# Tuning a minibinder against Vibrio Cas6/Csy4

Target sequence: MKPRFYLDIYVPGSASVVKKVLGKVVRIVHGHLSSNDISSISVGFPKYYESIHPEKSTLGNSLRIVGDKFELNMLSKSPSLFGMEEDFSIEVGKIKEVPESEVIEVIFTRDRSIEKKFKFGYENRVETNSVPFPPYVMLASKSMKTSFPLHVKMKPAEARKDGSYSMYGMSVEGSTFPLF

Starting binder sequence: MLSEEMREFIRELRQYLNDEQRARLDRAMQGSQEELLEVLLELIVEARREGALTHEQFVYFHDELKRIARAQ

This is the structural model for those sequences.
């Protein structure tokens, strides 16, 4: 199997600050993937935690980007991430090879089920709080001057599966992400 | 193998580099294309951090390098 490369972006601060800044980083990564039509980059969250208590669910304070060295170099050295380092003290890690062992393969997807509940007029009931609530970040749209949530689900995979990823780095057809 | 576009890019960027950075660039030009790309990206960021490049120049050099590298 071909070696995979990754970089981690660490976001310092309180939980609320981390969530806001992480959203900005996700938006920058999305913009890069979209404008360059990149489908080979996976985005995931090593510290992902989903809880039945919505306030405890989190994407964590780290974002991991997985792909080939060329694309990771272009992204990691981009003016947009340089500005984030200056403005928000994020830490853009060095590009490293994904380990060959002690890696758990998972699948990150966008969860749209919450959007369906609101769209079809389902009430936010107490039972919603008894089912795991996926963590999210708020993404801003410059063209629309609006914000929307990106809810993320993580599920187990049996083995590494290479493939395509969305313009948010989310899995397409079960392509996996290395958790370690 | 350096294309004419890449040679022109390097000549333009070199104007903003100090002697140490130019030496690193010269060594990278003798290496692989992947090594050269990595060094060029590092040098662009360093030049911006040092104030040798404006923000607009940073965007220009980054975008140009990306375009040239993808055309290969």
């Amino acid at each position: 199997m071909k070696p995979r490369f990754y970089l981690d972006i660490y976001v310092p601060g309180s939980a609320s600050v981390v969530k806001k800044v992480l959203g900005k980083v996700v938006r920058i990564v999305h913009g890069h993937l979209s404008s360059n039509d990149i489908s080979s980059i996976s985005v995931g969250f090593p510290k992902y935690y989903e809880s039945i208590h919505p306030e405890k669910s989190t994407l964590g304070n780290s974002l991991r980007i997985v792909g080939d060295k060329f694309e990771l170099n272009m992204l990691s050295k981009s003016p947009s991430l340089f500005g984030m380092e200056e403005d928000f003290s994020i830490e853009v890690g060095k590009i490293k090879e994904v380990p060959e062992s002690e890696v758990i393969e998972v699948i990150f997807t966008r969860d749209r089920s919450i959007e369906k509940k609101f769209k079809f007029g389902y009430e936010n009931r107490v039972e919603t709080n008894s089912v795991p609530f996926p963590p999210y970040v708020m993404l801003a749209s410059k063209s629309m001057k609006t914000s929307f949530p990106l809810h993320v689900k993580m599920k187990p995979a049996e083995a590494r599966k290479d493939g395509s990823y969305s313009m948010y780095g989310m899995s397409v057809e079960g392509s996996t992400f290395p958790l370690f | 193998m350096l294309s004419e576009e890449m040679r022109e890019f390097i000549r333009e960027l070199r104007q903003y580099l100090n002697d140490e950075q130019r030496a690193r660039l010269d060594r990278a030009m003798q290496g692989s294309q992947e090594e050269l790309l990595e060094v060029l990206l590092e040098l662009i960021v360093e030049a911006r951090r040092e104030g040798a490049l404006t923000h607009e120049q940073f965007v220009y050099f980054h975008d140009e390098l990306k375009r040239i590298a993808r055309a290969q």

The target is the type I-F CRISPR-associated endoribonuclease Cas6/Csy4 from Vibrio. The site is mostly helical, with a hydrophobic strip formed by target F70, M74, P79 and F82, bordered by the target's polar N36, K69, E71, N73, K77 and E85. The 72-residue minibinder lies against it using helices 3 and 4.

All structures and outcomes here are computed, and would need experiments to confirm them. Mutations are always in the binder, and target residues are marked as such.

## Trial 1: L37V and F58M

Together, L37V and F58M outperform the starting design in silico. On helix 3, L37 rests against target F70, whereas the smaller valine only grazes target F70 and M74. On helix 4, methionine takes over the phenylalanine's contacts with target P79 and F82, where a flexible chain may fit more easily.

Elsewhere, E38 gains a hydrogen bond to target N73 and R49 a salt bridge to target E85, while H62 loses its hydrogen bonds to the target backbone. The credit cannot be divided, and both mutations carry forward.

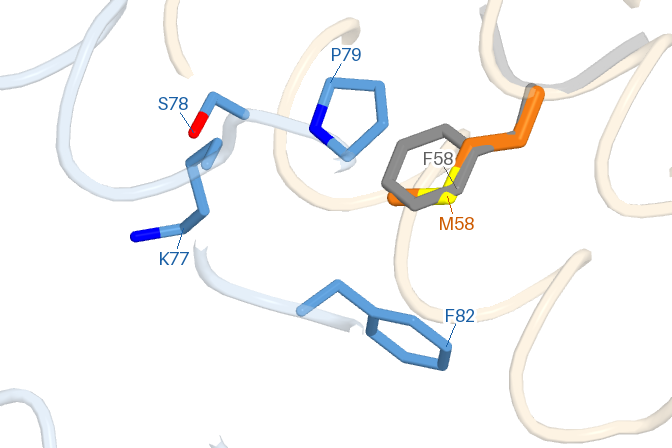
F58M beside target P79 and F82, with the old side chain in gray, the new one in orange and target residues in blue. Only one of the repeated predictions is pictured each time, with dashes for its possible hydrogen bonds; the text follows the consensus of the predictions, so the two can differ.

## Trial 2: E5A and E34L

The pair E5A and E34L is predicted to be harmless but no improvement, so neither is kept. Position 5, on helix 1, has no lasting contact with the target either way. On helix 3, E34 only brushes target K69, while leucine settles against target F70. The salt bridge from E38 to target K69 disappears, perhaps offsetting the new hydrophobic contact.

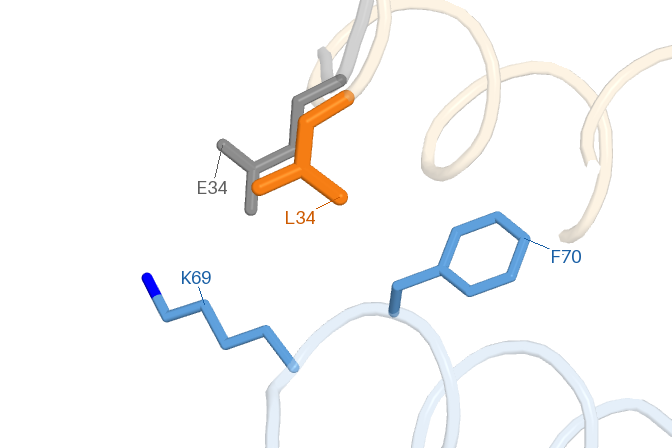
E34L with target K69 and F70.

## Trial 3: E38Q and V45F

Combining E38Q with V45F is predicted to be very harmful. Before the change, E38 bonds with target K69 and N73, and V45 sits against target K77 and F82. The variant cannot be placed reliably, so its contacts are unknown. Phenylalanine may be too bulky for the valine's space, but removing the charge at 38 could also matter.

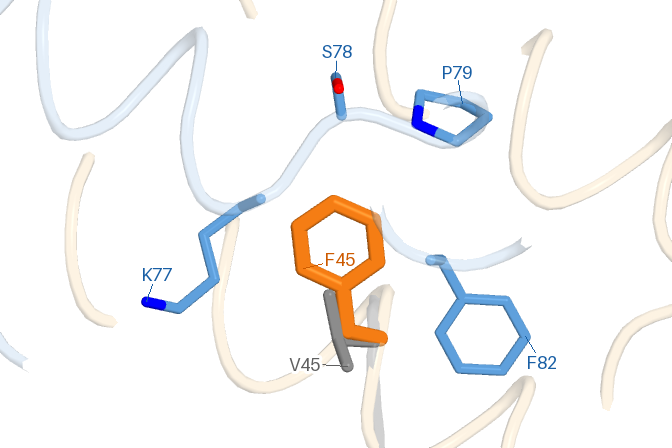
V45F, overlaid on the earlier design's pose, near target K77, P79 and F82.

## Trial 4: E34L

On its own, E34L performs about as well in silico as the best design so far, and is not adopted. Leucine turns a glancing contact into packing against target K69 and F70. However, E38 again loses its salt bridge, and H62 loses contact with target M74. It looks like an even trade.

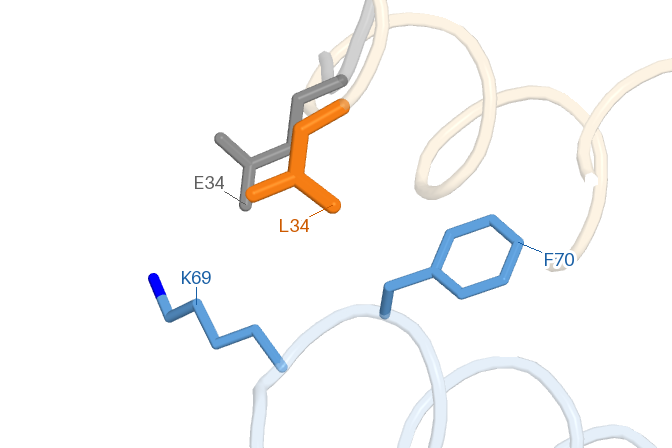
The single mutation E34L next to target K69 and F70.

## Trial 5: M58L

M58L underperforms in silico, so methionine stays. Both side chains contact target P79 and F82, and H62 even regains a hydrogen bond to the backbone of target K77. The contacts do not explain the drop, though branched leucine may fit the two rings less comfortably.

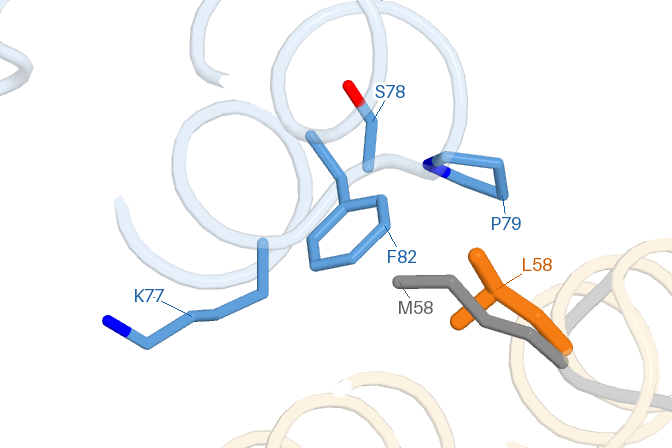
M58L alongside target K77, S78, P79 and F82.

## Trial 6: L41I and K66W

With L41I and K66W, the design underperforms by a wide margin in silico. Isoleucine at 41, on helix 3, keeps the leucine's contacts with target N73, M74 and K77. On helix 4, K66 lies against target N36 and M74; tryptophan adds a hydrogen bond to the former and also reaches target I38, F70 and E71.

Despite these and other gains, R70 loses its salt bridge to target E71, and E38 lets go of target N73. The large ring may disturb its neighbours, or isoleucine's branching may fit poorly. Both mutations are dropped.

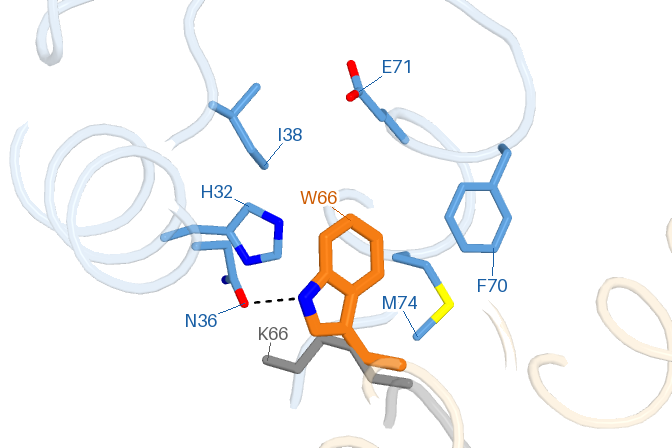
K66W among target N36, I38, F70, E71 and M74.

## Trial 7: M58I

M58I is predicted to be strongly harmful. Methionine touches both target P79 and F82, but isoleucine reaches only the proline. Being shorter and branched near the backbone, it probably cannot span the patch, which would fit its faring worse than leucine.

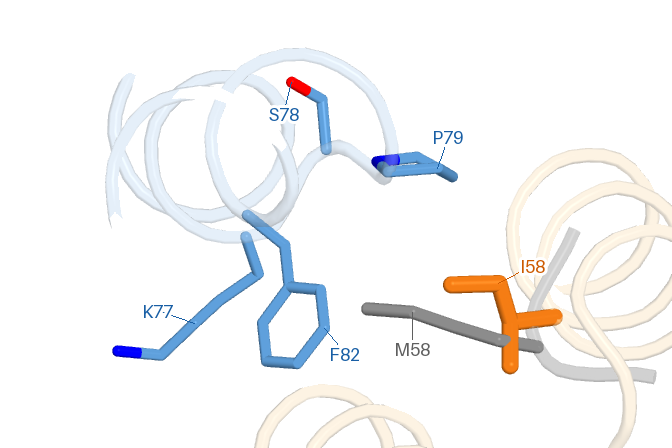
M58I near target P79 and F82.

## Trial 8: L41A

Trimming the side chain with L41A is predicted to be harmful. Leucine covers target N73, M74 and K77, while alanine retains only the last of these, and E38 loses its hydrogen bond to target N73. New contacts from V37 and H62 apparently cannot make up for the missing hydrophobic bulk in the middle of the interface.

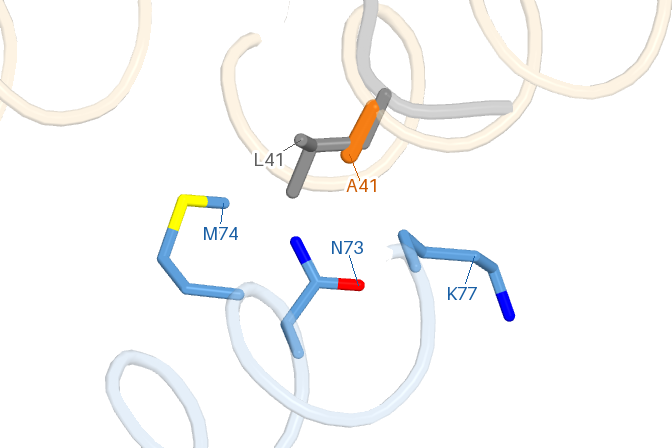
L41A with target N73, M74 and K77.

## Trial 9: L41K, R49L and A69L

The combination of L41K, R49L and A69L underperforms severely in silico. No dependable binding arrangement emerges, so any explanation rests on the old contacts. Lysine brings a charge to where L41 meets target M74, leucine at 49 cannot form the salt bridge to target E85, and position 69 grows beside target F70. Any of these could contribute.

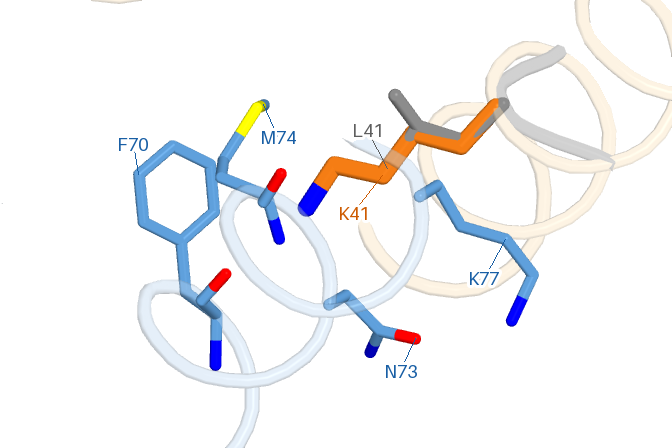
L41K, superimposed on the earlier design's pose, with target F70, N73, M74 and K77.

## Trial 10: R49Y and R70K

Making R49Y and R70K together is predicted to do considerable harm. R49 had paired with target E85 while leaning on target F82, and R70, on helix 4, with target E71 while touching target N36 and F70. The variant's placement is too uncertain to read contacts from. Tyrosine lacks the charge and lysine has less reach, so both salt bridges may suffer.

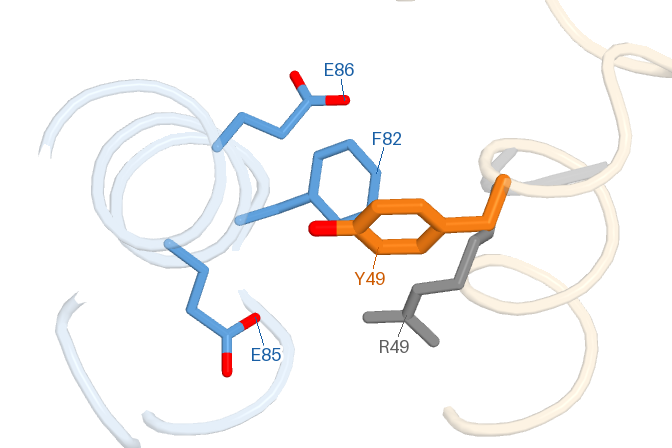
R49Y, laid over the earlier design's pose, near target F82, E85 and E86.

## Trial 11: R48M and M58Y

R48M with M58Y greatly underperforms the best design so far in silico. Position 48, on helix 3, still touches target F82. Tyrosine at 58 keeps target P79 and F82 and adds a hydrogen bond to the backbone of target K77, but E38 loses its hold on target N73. A rigid ring might shift the helices, although the loss of arginine could equally be responsible.

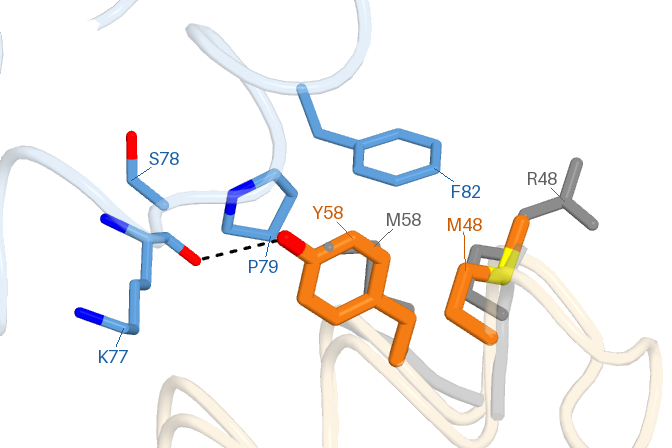
M58Y and R48M around target K77, P79 and F82.

## Trial 12: M29A and E34L

M29A plus E34L comes out neutral in silico, and neither is retained. Position 29, on helix 2, makes no persistent target contact before or after. Leucine at 34 repeats its exchange, gaining packing against target K69 and F70 as E38 loses its salt bridge.

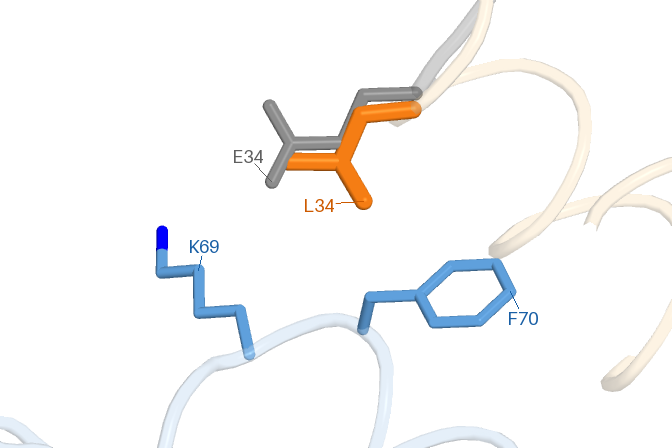
E34L beside target K69 and F70.

## Trial 13: H62Y

H62Y is predicted to be helpful, and joins V37 and M58 in the best design so far. Histidine at this helix 4 position contacts target M74, S78 and P79. Tyrosine keeps those, adds target K77 and hydrogen bonds to the backbone of target M74. Its longer reach probably lets it pack and satisfy a backbone group at once. The gain comes even though E38 loses its salt bridge to target K69.

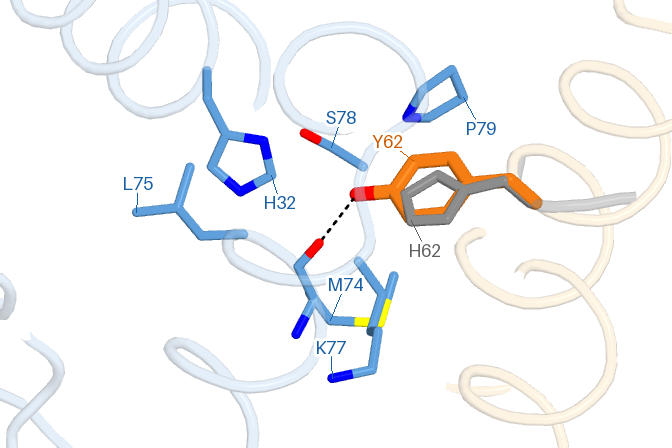
H62Y among target M74, K77, S78 and P79.

## Trial 14: E38W, R48M and R49I

Introducing E38W, R48M and R49I is predicted to be highly harmful. Tryptophan keeps the contact with target N73 and adds target I95, while positions 48 and 49 still touch target F82. These contacts do not account for the loss. Possibly, partly exposed positions on helix 3 are poorly served by swapping three charged side chains for hydrophobic ones.

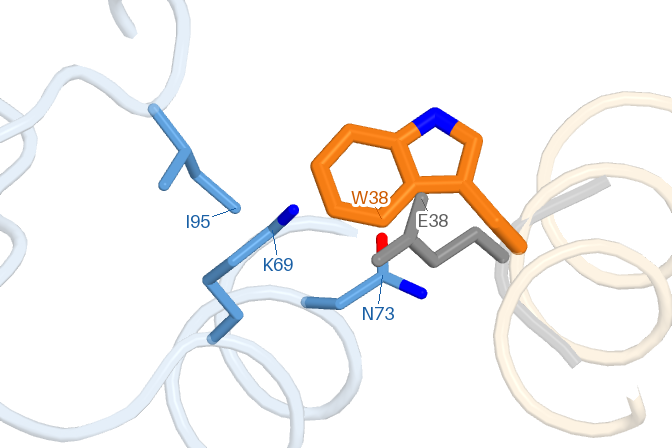
E38W with target K69, N73 and I95.

## Trial 15: E34L, E38K and K66N

The variant with E34L, E38K and K66N outperforms the best design so far in silico, and all three mutations carry forward. Leucine at 34 rests against target K69 and F70, which glutamate only skimmed. Lysine at 38 preserves the contact with target N73. Asparagine at 66 no longer packs against target N36, but still hydrogen bonds to it and touches target M74. R70 gains its own hydrogen bond to target N36.

With the E38 salt bridge already gone, L34 may now offer its packing without the earlier cost. No variant isolates the source of the gain, though.

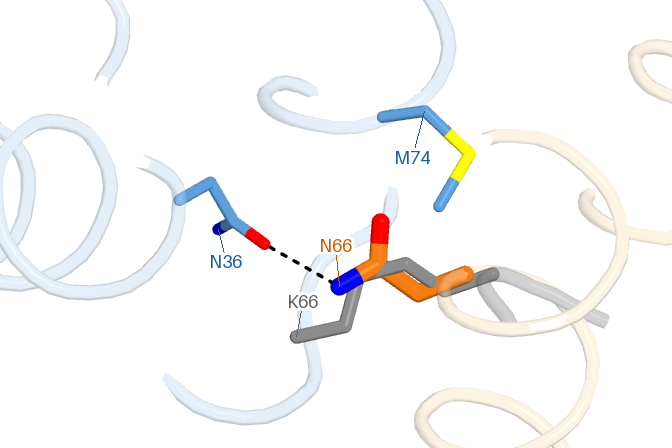
K66N next to target N36 and M74.

## Trial 16: Y62H and A69L

Y62H paired with A69L underperforms in silico and is discarded. Histidine gives up the backbone hydrogen bond to target M74 and the contact with target K77, undoing the gains of trial 13. Leucine at 69 touches target F70 as alanine did, but R70 loses its contact with that ring, so crowding may contribute too.

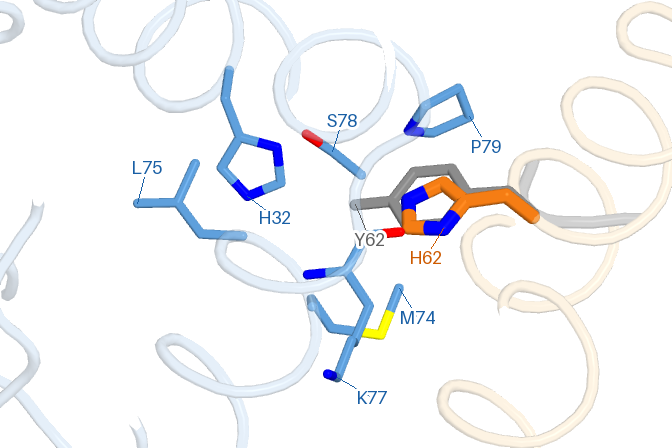
Y62H near target M74, K77, S78 and P79.

## Trial 17: R70F

R70F is predicted to be very harmful. The binder's arginine hydrogen bonds to target N36, lies against target F70 and forms a salt bridge with target E71. Phenylalanine contacts target N36, I38, F70 and M74 but can make neither polar interaction. Broader hydrophobic contact seems a poor substitute for them here.

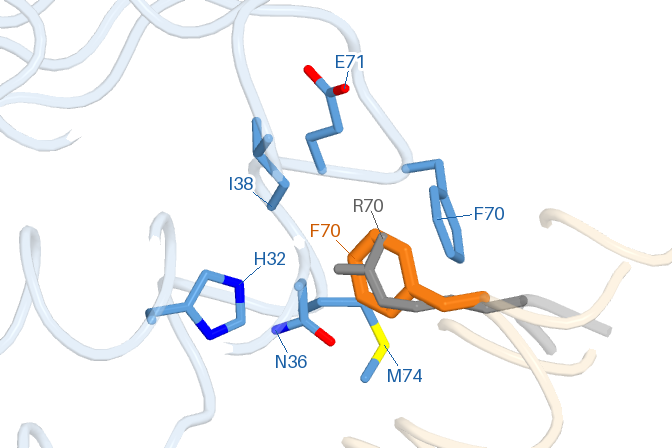
Binder mutation R70F among target N36, I38, F70, E71 and M74.

## The final design and what this target wants

The overall best is the design from trial 15, which far outperforms the start in silico and has a confidently predicted interface. It carries E34L, L37V, E38K, F58M, H62Y and K66N.

Final sequence: MLSEEMREFIRELRQYLNDEQRARLDRAMQGSQLELVKVLLELIVEARREGALTHEQMVYFYDELNRIARAQ

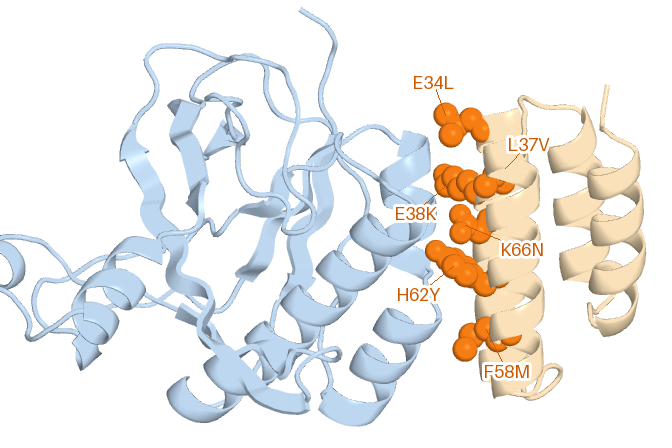
The final complex, with the target in pale blue, the binder in pale orange and side chains that differ from the start as orange spheres.

The predictions favor a closely fitted hydrophobic centre. That means leucine at binder position 41 against target M74, flexible methionine at 58 across target P79 and F82, and tyrosine at 62 to reach the backbone of target M74. Binder V45 and V59 complete that surface, while L34, V37 and A69 surround target F70.

Around the edges, they favor polar side chains. The clearest case is arginine at binder position 70, facing target N36 and E71. Binder R48 and R49 near target F82, with R49 also pairing with target E85, are supported only by combined mutations, as are K38 and N66.

The predictions argue against leucine or isoleucine at 58, alanine at 41 and phenylalanine at 70. Large aromatics at 38, 45 and 66 also deserve caution, though each appears only alongside other mutations. Several variants touch more of the target yet are predicted to bind worse, so fit and polar pairing appear to matter more than added bulk.